Redesigning a minibinder against a MarR-family regulator from Acidisarcina polymorpha

The most distinctive residue of this site is an aspartate at the end of a short loop, where the target offers a negative charge and exposed backbone close together. The target is a transcriptional regulator of the MarR family, a group of proteins that bind DNA, from Acidisarcina polymorpha. The binder is a 64-residue minibinder. Every structure and every effect on binding described here was computed by a model; none was measured.

Target sequence: MKRGLQLLRERLDEVLRPYGITSAQLHVLGALDRDPGISGAKLARTCQVTPQTTQVLLRGIEAKGLVIRSPHPENGRILLARLTPSGKRILARSRAALGEIYTQMLDGFADDEVHTLETLLSRCLSNLDAVNQK

Starting binder sequence: PLSEEFRKELKEFLEDNNVKEEAFEEFLKEYEEKHGDSPKTSVRALLIFKVRWRFMRLNGFFFV

Folding the sequences together gives this model.
Amino acid sequence: MKRGLQLLRERLDEVLRPYGITSAQLHVLGALDRDPGISGAKLARTCQVTPQTTQVLLRGIEAKGLVIRSPHPENGRILLARLTPSGKRILARSRAALGEIYTQMLDGFADDEVHTLETLLSRCLSNLDAVNQK
Amino acid sequence: PLSEEFRKELKEFLEDNNVKEEAFEEFLKEYEEKHGDSPKTSVRALLIFKVRWRFMRLNGFFFV
């Protein structure tokens, strides 16, 4: 299981190399796309990294022109990050490329095997959601 | 020629998970460009799209 996740991460980084971003930076871009007003603290929690690591990742993608940072309208001490048009384009291309990794991971599976996997993953998520509700 | 069962399954997944149809349509277009545009390819594409969605939720990452 650990080895499987390491292989997936390595494949992600290979696929992302032409775009000049890492999988960690892509995770940040995706979080910003879903929640443009997300705070730095919430972004760090969402991406499962430290606030310090979040700032390193943000500086890297800002230097590439993929995000811009601006003061929060209600609290100027808070900087909000949002995607630039270039950032949205890179995110879209990266999502398409990573989708192909998922397709390759399922290569050789029969349709009923893919269906079973989807069902089992859905059950795992439902069980985790039920624990979180208690 | 997409079946009624396929359209029903797609509609239910999109509604249950609050996913925009445009997201699936974009995925399907790219998938068909690489794998062909038969109805069988569309069915498999939906299965893969669902698994991808479940993985993203399970791992808390956008793509994993």
């Amino acid at each position: 299981m650990k080895r499987g996740l390491q292989l997936l991460r390595e494949r992600l980084d290979e696929v992302l190399r032409p775009y000049g971003i890492t999988s960690a930076q892509l995770h940040v871009l995706g979080a910003l796309d879903r929640d443009p007003g997300i705070s730095g603290a919430k972004l760090a929690r969402t991406c499962q990294v430290t606030p310090q690591t979040t700032q390193v990742l943000l500086r890297g993608i800002e230097a590439k022109g993929l995000v811009i940072r601006s003061p929060h309208p209600e609290n100027g001490r808070i900087l909000l990050a949002r995607l630039t048009p270039s950032g949205k384009r890179i995110l879209a291309r990266s999502r398409a490329a990573l989708g192909e990794i998922y397709t390759q991971m399922l290569d050789g599976f029969a349709d009923d095997e893919v269906h079973t996997l989807e069902t089992l993953l859905s059950r795992c998520l439902s069980n985790l959601d039920a624990v979180n509700q208690k | 020629p997409l079946s009624e069962e396929f359209r029903k399954e797609l509609k239910e997944f999109l509604e249950d998970n609050n996913v925009k149809e445009e997201a699936f349509e974009e995925f399907l277009k790219e998938y068909e460009e690489k794998h062909g545009d038969s109805p069988k390819t569309s069915v498999r594409a939906l299965l893969i799209f669902k698994v991808r969605w479940r993985f993203m939720r399970l791992n808390g990452f956008f793509f994993v």

The aspartate is target Asp111. In the starting design, binder Arg44 formed a salt bridge with it, and the same side chain hydrogen-bonded to the target backbone at Leu106 and Phe109. Arg44 opens the binder's third helix, which supplied most of the interface. Leu47, Ile48, Val51, Phe55 and Leu58 lay against largely hydrophobic target surface, while Arg54 and Arg57 paired with target Glu118 and Asp129. The binder's C-terminal loop reached target His27 and Arg95.

The first variant carried p.Phe55Met and p.Phe63Trp. Phe55, in helix 3, packed on target Tyr102, Met105 and Leu121; Phe63, in the C-terminal loop, only grazed Arg95. Together the substitutions are predicted to be neutral for binding relative to the working design, which stayed as it was. Met55 kept Tyr102 and Leu121 but lost Met105, and Trp63 moved to the edge of His27. Methionine is also hydrophobic, which may be why the change at 55 was tolerated.

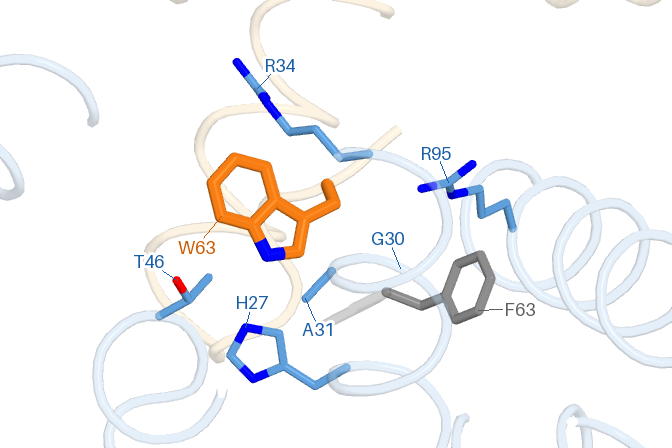
Close-up of p.Phe63Trp with the old binder laid onto the new pose, near target His27, Arg34 and Arg95; the old side chain is gray, the new one orange and the target's residues blue. Dashes in these pictures mark polar contacts in a single prediction; the text follows the consensus of the predictions, so the two can differ.

The next variant was p.Arg52Gln alone. Arg52, in helix 3, packed on target Gly99 and Tyr102. The binder with Gln52 was predicted to be a stronger hit than the working design, and it became the new one. Gln52 kept Tyr102 and left Gly99, where binder Phe27 now packed. Glu30 settled on Ala96, and the backbone of Phe62 hydrogen-bonded to His27. A likely reason is that the smaller, uncharged glutamine left room for Phe27.

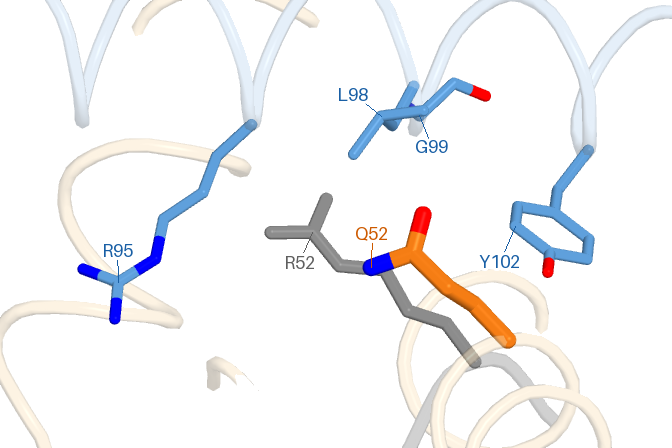
Close-up of p.Arg52Gln beside target Arg95, Leu98, Gly99 and Tyr102.

Then came p.Leu47Ile with p.Lys50Tyr, both in helix 3. Leu47 packed on target Asp111, Val114 and His115, and Lys50 lay against Glu118. The pair appears, in the prediction, to impair binding severely, so the working design was kept. The model gave no reliable placement for the variant, so its new contacts can't be read. Tyrosine lacks the positive charge that suits Glu118, which may have contributed, but the two substitutions can't be separated.

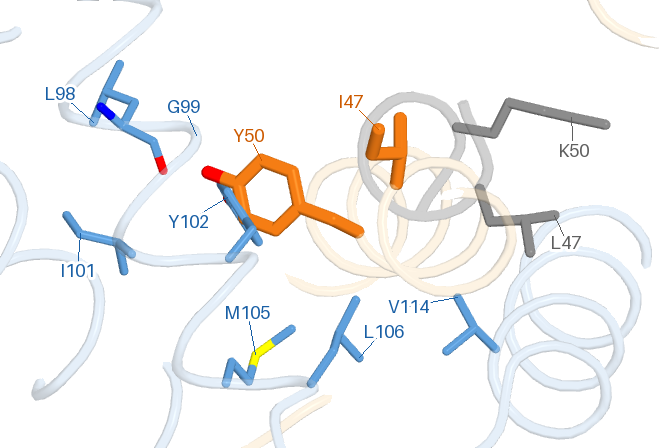
Close-up of p.Leu47Ile and p.Lys50Tyr, the variant laid onto the earlier design's pose, with target Tyr102, Leu106 and Val114 among the residues drawn.

Another pair in helix 3 was p.Ile48Phe with p.Leu58Gln. Ile48 packed on target Tyr102, Thr103 and Leu106, and Leu58 on Leu125. Together they were predicted to compromise affinity heavily, and the working design did not change. Again the placement was too uncertain to list contacts. Glutamine is a polar side chain put where a leucine had met a leucine, a plausible cost, though the bulkier Phe48 may share the blame.

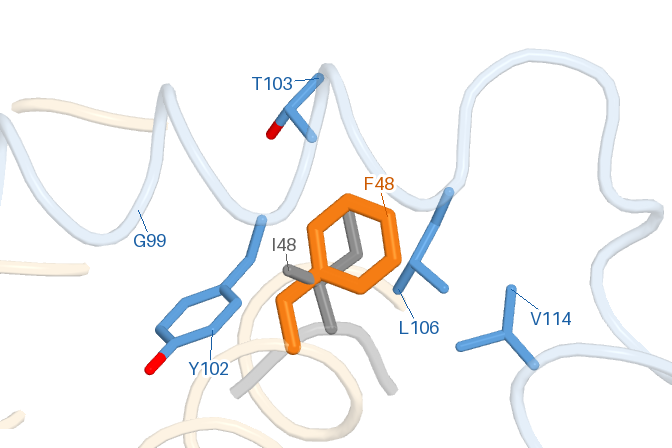
Close-up of p.Ile48Phe near target Tyr102, Thr103, Leu106 and Val114.

The following variant combined p.Arg57Lys, near the end of helix 3, with p.Phe61Leu in the C-terminal loop. Arg57 packed on target Leu125 and formed a salt bridge with Asp129; Phe61 packed on Ser23 and His27. The combination is likely neutral for binding, by the prediction, and was not carried forward. Lys57 kept Leu125 but not the salt bridge. Leu61 moved to target Arg9, while binder Met56 gained Leu98. The lost contacts may have mattered little, or the new ones may have offset them.

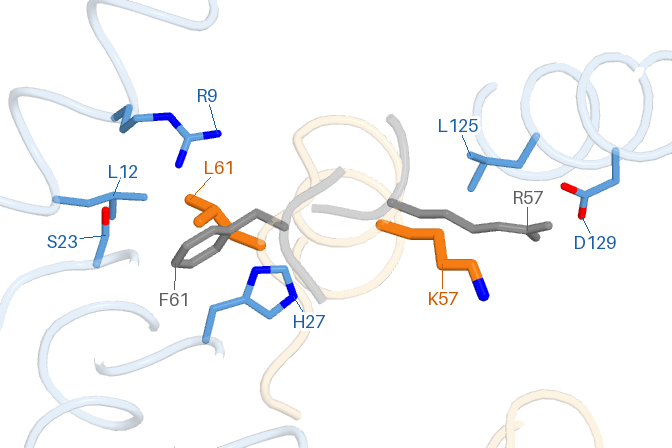
Close-up of p.Phe61Leu and p.Arg57Lys with target Arg9, Ser23, His27, Leu125 and Asp129.

Next were p.Glu30Met in helix 2 and p.Met56Thr in helix 3. Glu30 lay on target Ala96, and Met56 on Tyr102. The binder with both was predicted to be a hit comparable to the working design, which remained in place. Met30 still covered Ala96, whereas Thr56 made no lasting contact. Thr56 is shorter and less hydrophobic than methionine, yet no net penalty appeared; two small effects could also have cancelled.

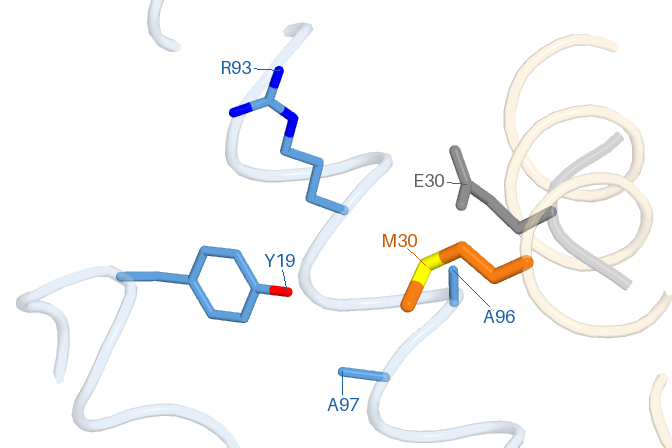
Close-up of p.Glu30Met near target Tyr19, Arg93, Ala96 and Ala97.

A single substitution, p.Arg54Ala, tested the middle of helix 3. Arg54 packed on target Glu118, Leu121, Ser122 and Leu125, and formed a salt bridge with Glu118. The change appears to impair binding in the model, and the working design stood. Ala54 touched only Leu121, and the whole pose shifted. Binder His35 gained a hydrogen bond to Glu100, Trp53 packed on Arg34 and Phe61 on Gln48, but Ile48 lost Leu106, Phe61 lost Ser23, and the Phe62 backbone lost His27. Alanine has neither the length nor the charge to replace arginine here, the likeliest explanation.

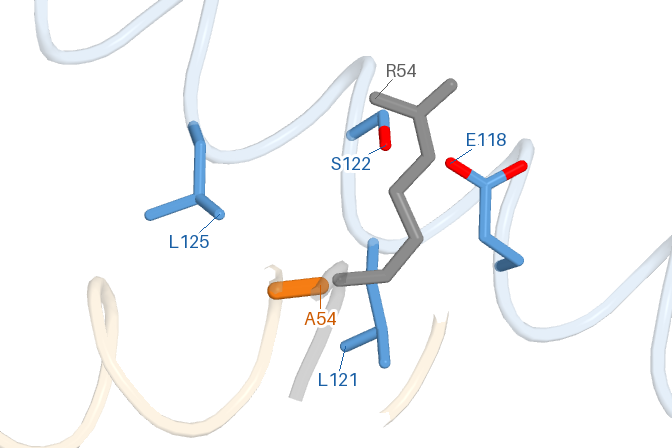
Close-up of p.Arg54Ala with target Glu118, Leu121, Ser122 and Leu125.

The variant after that held p.Lys34Met in helix 2 and p.Phe55Tyr in helix 3. Lys34 packed on target Glu100 and formed a salt bridge with it; Phe55 packed on Tyr102, Met105 and Leu121. The pair was predicted to compromise affinity, so neither was kept. Met34 scarcely met Glu100. Tyr55 held Tyr102 and turned to Leu5 and Leu8, giving up Met105 and Leu121, and Phe61 lost Ser23. Uncharged methionine cannot answer Glu100, a probable part of the loss, but Tyr55's share is unknown.

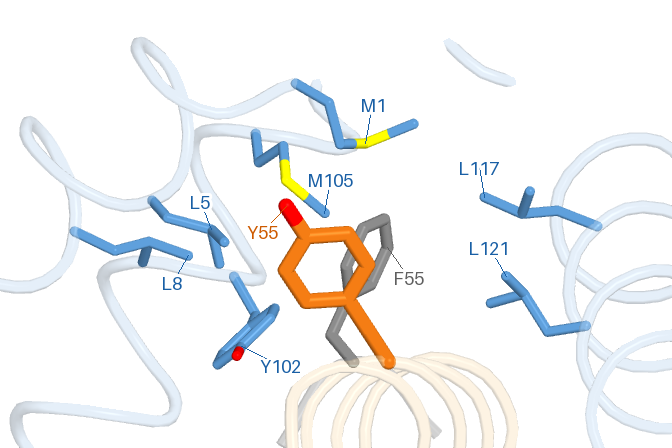
Close-up of p.Phe55Tyr near target Leu5, Leu8, Tyr102, Met105 and Leu121.

Position 54 came up again in p.Arg54Leu with p.Arg57Lys. As before, Arg54 packed on target Glu118, Leu121, Ser122 and Leu125 and paired with Glu118, while Arg57 packed on Leu125 and paired with Asp129. The double substitution is likely detrimental to binding, according to the model, and the working design was unchanged. Leu54 kept Glu118, Leu121 and Leu125, and Lys57 kept Leu125, but both salt bridges went. His35 gained a hydrogen bond to Glu100, Lys34 lost its salt bridge there, Phe61 lost Ser23, and the Phe62 backbone lost His27. Leucine can supply packing but not charge, which fits the result without proving which substitution mattered more.

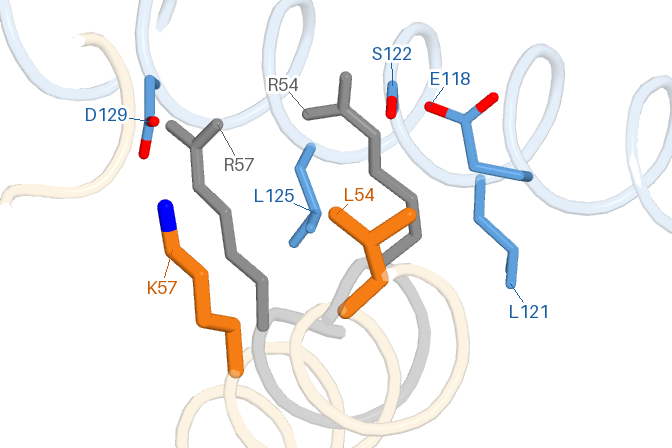
Close-up of p.Arg54Leu and p.Arg57Lys with target Glu118, Leu121, Ser122, Leu125 and Asp129.

Attention then moved to p.Lys20Pro, in the loop before helix 2, and p.Arg44His. The Lys20 side chain hydrogen-bonded to the target backbone at Arg34; Arg44 held the Leu106 and Phe109 backbone and the salt bridge with Asp111. The binder with both was a weaker predicted hit, and the working design persisted. No trustworthy contacts emerged for either new residue. Histidine is shorter than arginine and mostly uncharged at neutral pH, so it may have served Asp111 poorly, but Pro20 also removed a charged side chain.

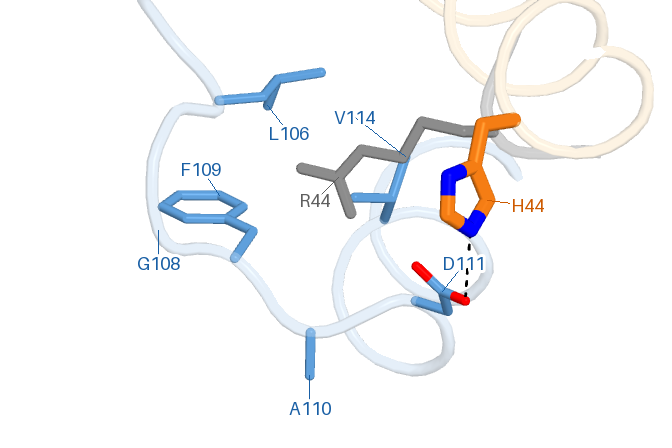
Close-up of p.Arg44His near target Leu106, Phe109, Asp111 and Val114.

Next came p.Arg54Phe and p.Gly60Asp. Arg54 had the same packing and Glu118 salt bridge described above, while Gly60, in the C-terminal loop, sat at the fringe of target His27 and Gln48. The pair appears to impair binding badly, by the prediction, and was set aside. The modelled pose was too unsure to interpret. Phenylalanine offers Glu118 no positive charge, a reasonable suspect, though Asp60 can't be cleared.

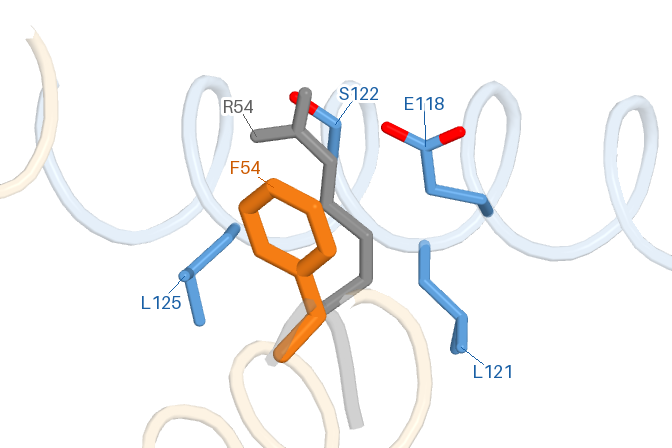
Close-up of p.Arg54Phe with target Glu118, Leu121, Ser122 and Leu125.

Two tyrosines followed: p.Asn17Tyr, at the end of helix 1, and p.Ala23Tyr, in helix 2. Neither original residue had a steady contact with the target. Together they were predicted to boost affinity, and both entered the working design. Tyr17 just reached Leu125. Tyr23 hydrogen-bonded to target Asp33 and packed on Asp33, Arg34 and Arg95. Lys20 gained a salt bridge with Asp33, Lys50 one with Glu118, and Arg54 a hydrogen bond to Ser122; Glu30 lost Ala96, Leu47 lost Asp111, and Arg57 lost its salt bridge with Asp129. Tyrosine brings both a ring and a polar hydroxyl, so Tyr23 probably did more, although the two were never separated.

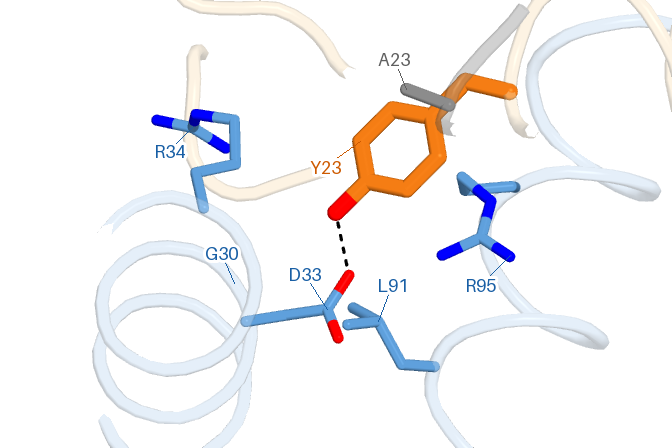
Close-up of p.Ala23Tyr with target Asp33, Arg34, Leu91 and Arg95.

The next variant paired p.Arg44Thr with p.Arg57Tyr. Arg44 still held the Leu106 and Phe109 backbone and Asp111, while Arg57 now only packed on Leu125. The pair is likely strongly detrimental to binding, as modelled, and the working design was retained. The new contacts could not be resolved. Threonine is short and uncharged, so it probably could not replace Arg44 at Asp111; Tyr57's effect is unclear.

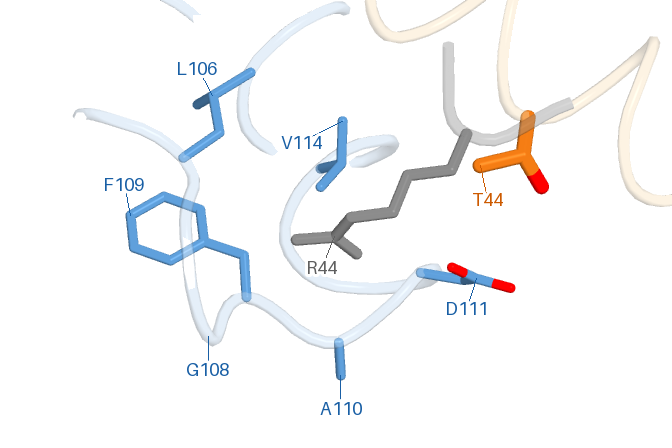
Close-up of p.Arg44Thr near target Leu106, Phe109, Asp111 and Val114.

Arg44 changed once more in p.Arg44Gln, joined by p.Leu58Ile. Arg44's contacts were as before, and Leu58 packed on target Leu125. The binder with both was a far weaker predicted hit, leaving the working design intact. Here too the pose was unreliable. Glutamine can hydrogen-bond but has no charge for Asp111, a likely contributor; how much Ile58 added can't be told.

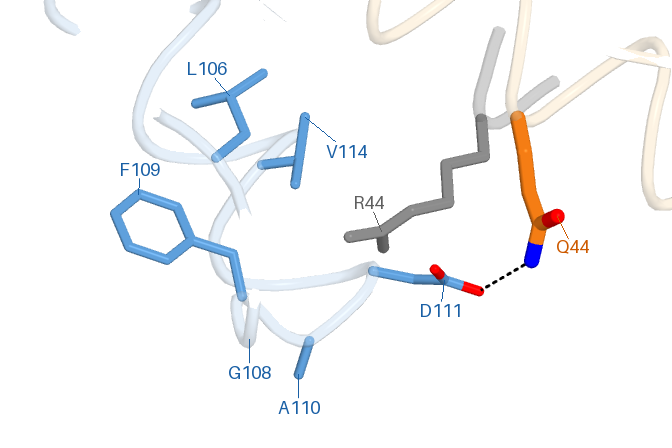
Close-up of p.Arg44Gln near target Leu106, Phe109, Asp111 and Val114.

Then p.Lys20Tyr was combined with p.Glu26Asp in helix 2. Lys20 packed on target Asp33 and formed a salt bridge with it, though close to the like charge of Lys88; Glu26 paired with Arg95. Together they appear to impair binding severely in the model, and the working design was kept. Tyr20 packed on and hydrogen-bonded to Arg34, but Asp26 found no steady partner. Leu47 regained Asp111 and Met56 gained Leu98, while Tyr23 lost its Asp33 hydrogen bond and its packing on Arg34, and Lys50 lost its salt bridge. Aspartate keeps the charge but is shorter, perhaps too short for Arg95. The contacts alone don't explain so large a drop.

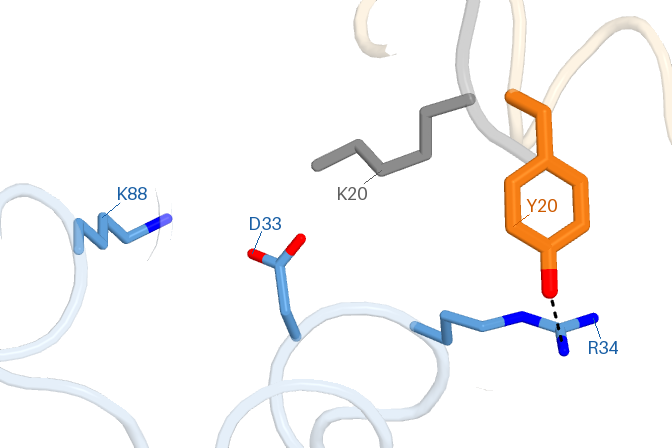
Close-up of p.Lys20Tyr with target Asp33, Arg34 and Lys88.

The C-terminal loop changed next, with p.Phe62His and p.Phe63Asn. Phe62 packed on target His27, and Phe63 on Leu26 and His27. The pair was predicted to boost affinity, and both substitutions joined the working design. The His62 backbone hydrogen-bonded to Arg34. The Asn63 side chain hydrogen-bonded to His27 and to the Thr46 backbone; its own backbone bonded to Arg34 and to the Ala31 backbone, and the residue packed on Ala31 and Thr46. Tyr23 gained a hydrogen bond to Arg95, Met56 packed on Leu98 and Phe61 on His27, while Glu26 lost Arg95 and the Val64 backbone lost Arg34. Asparagine is compact and polar, which seems to suit this hydrogen-bonding pocket, but His62 may have helped.

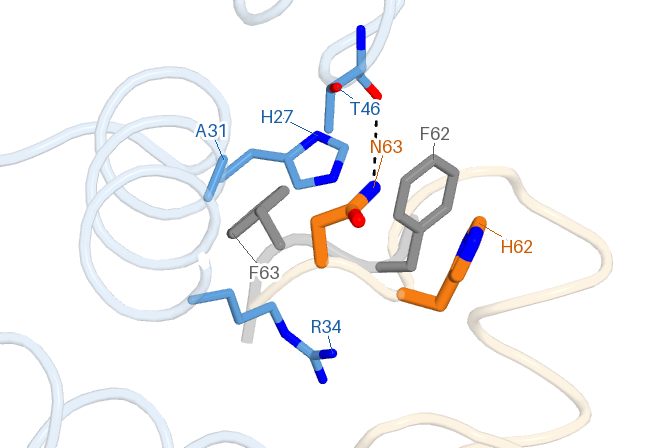
Close-up of p.Phe63Asn and p.Phe62His, the old binder laid onto the new pose, with target His27, Ala31, Arg34 and Thr46.

Another variant changed helix 2 by p.His35Tyr alone. His35 was only marginally in touch with target Thr103. The substitution is likely detrimental to binding, in the prediction, and was not adopted. Tyr35 did pack on Thr103, but Asn63 lost its backbone hydrogen bond with Ala31. Tyrosine's larger size may have disturbed the fit, though the contacts give no clear cause.

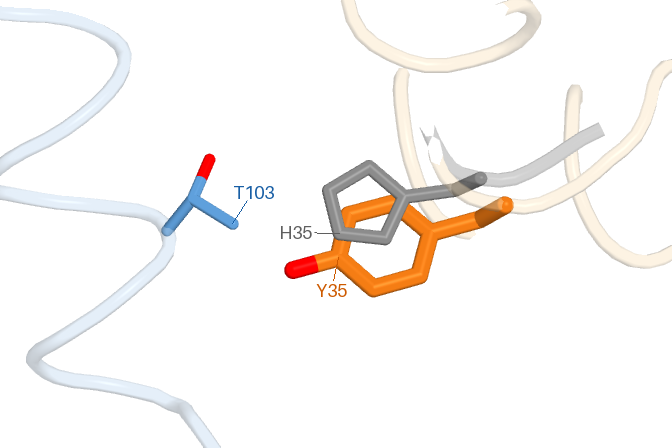
Close-up of p.His35Tyr at target Thr103.

The best design overall was therefore the one carrying Tyr17, Tyr23, Gln52, His62 and Asn63, with a large predicted improvement over the start.

Best binder sequence: PLSEEFRKELKEFLEDYNVKEEYFEEFLKEYEEKHGDSPKTSVRALLIFKVQWRFMRLNGFHNV

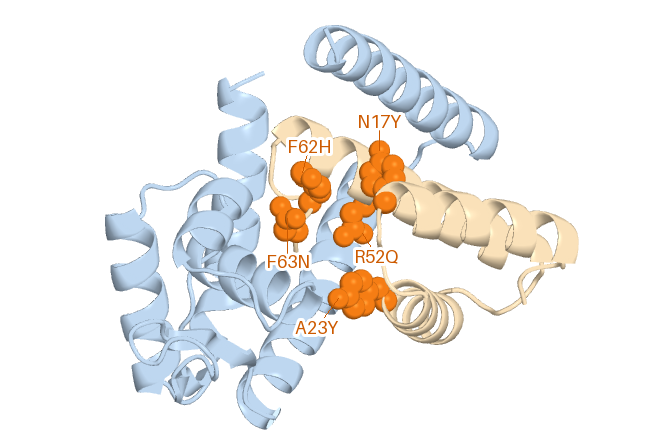
The whole final complex, with the target in pale blue, the binder in pale orange and the side chains that differ from the start as orange spheres.

What the predictions favor is a third helix that combines charge and hydrophobic packing. Position 44 wants arginine for Asp111 and the nearby backbone: histidine, threonine and glutamine all came in weaker variants, though always with a second substitution. Position 54 also wants arginine, for Glu118 and the surface around Leu121 and Leu125. Alanine alone was worse there, and leucine and phenylalanine fared no better in pairs. Lysine at 50 and 34 suits Glu118 and Glu100, with less certainty. Position 57 looks more forgiving, since lysine appeared in one variant that held level.

Between these charges, positions 47, 48 and 58 appear to need their original hydrophobic residues, though each was tested only in pairs. Position 55 wants a hydrophobic side chain: methionine was tolerated, while tyrosine came in a weaker pair. At 52, glutamine alone improved on arginine.

Around the edge, tyrosine at 23 suits Asp33 and Arg95, lysine at 20 suits Asp33, and asparagine at 63 suits His27 and the Thr46 backbone, each inferred from paired changes. What to avoid is removing positive charge opposite Asp111 or Glu118, putting polar groups against Leu125, and adding bulk at 35. A new contact is not enough by itself: Tyr35 gained one and was still predicted to bind less well.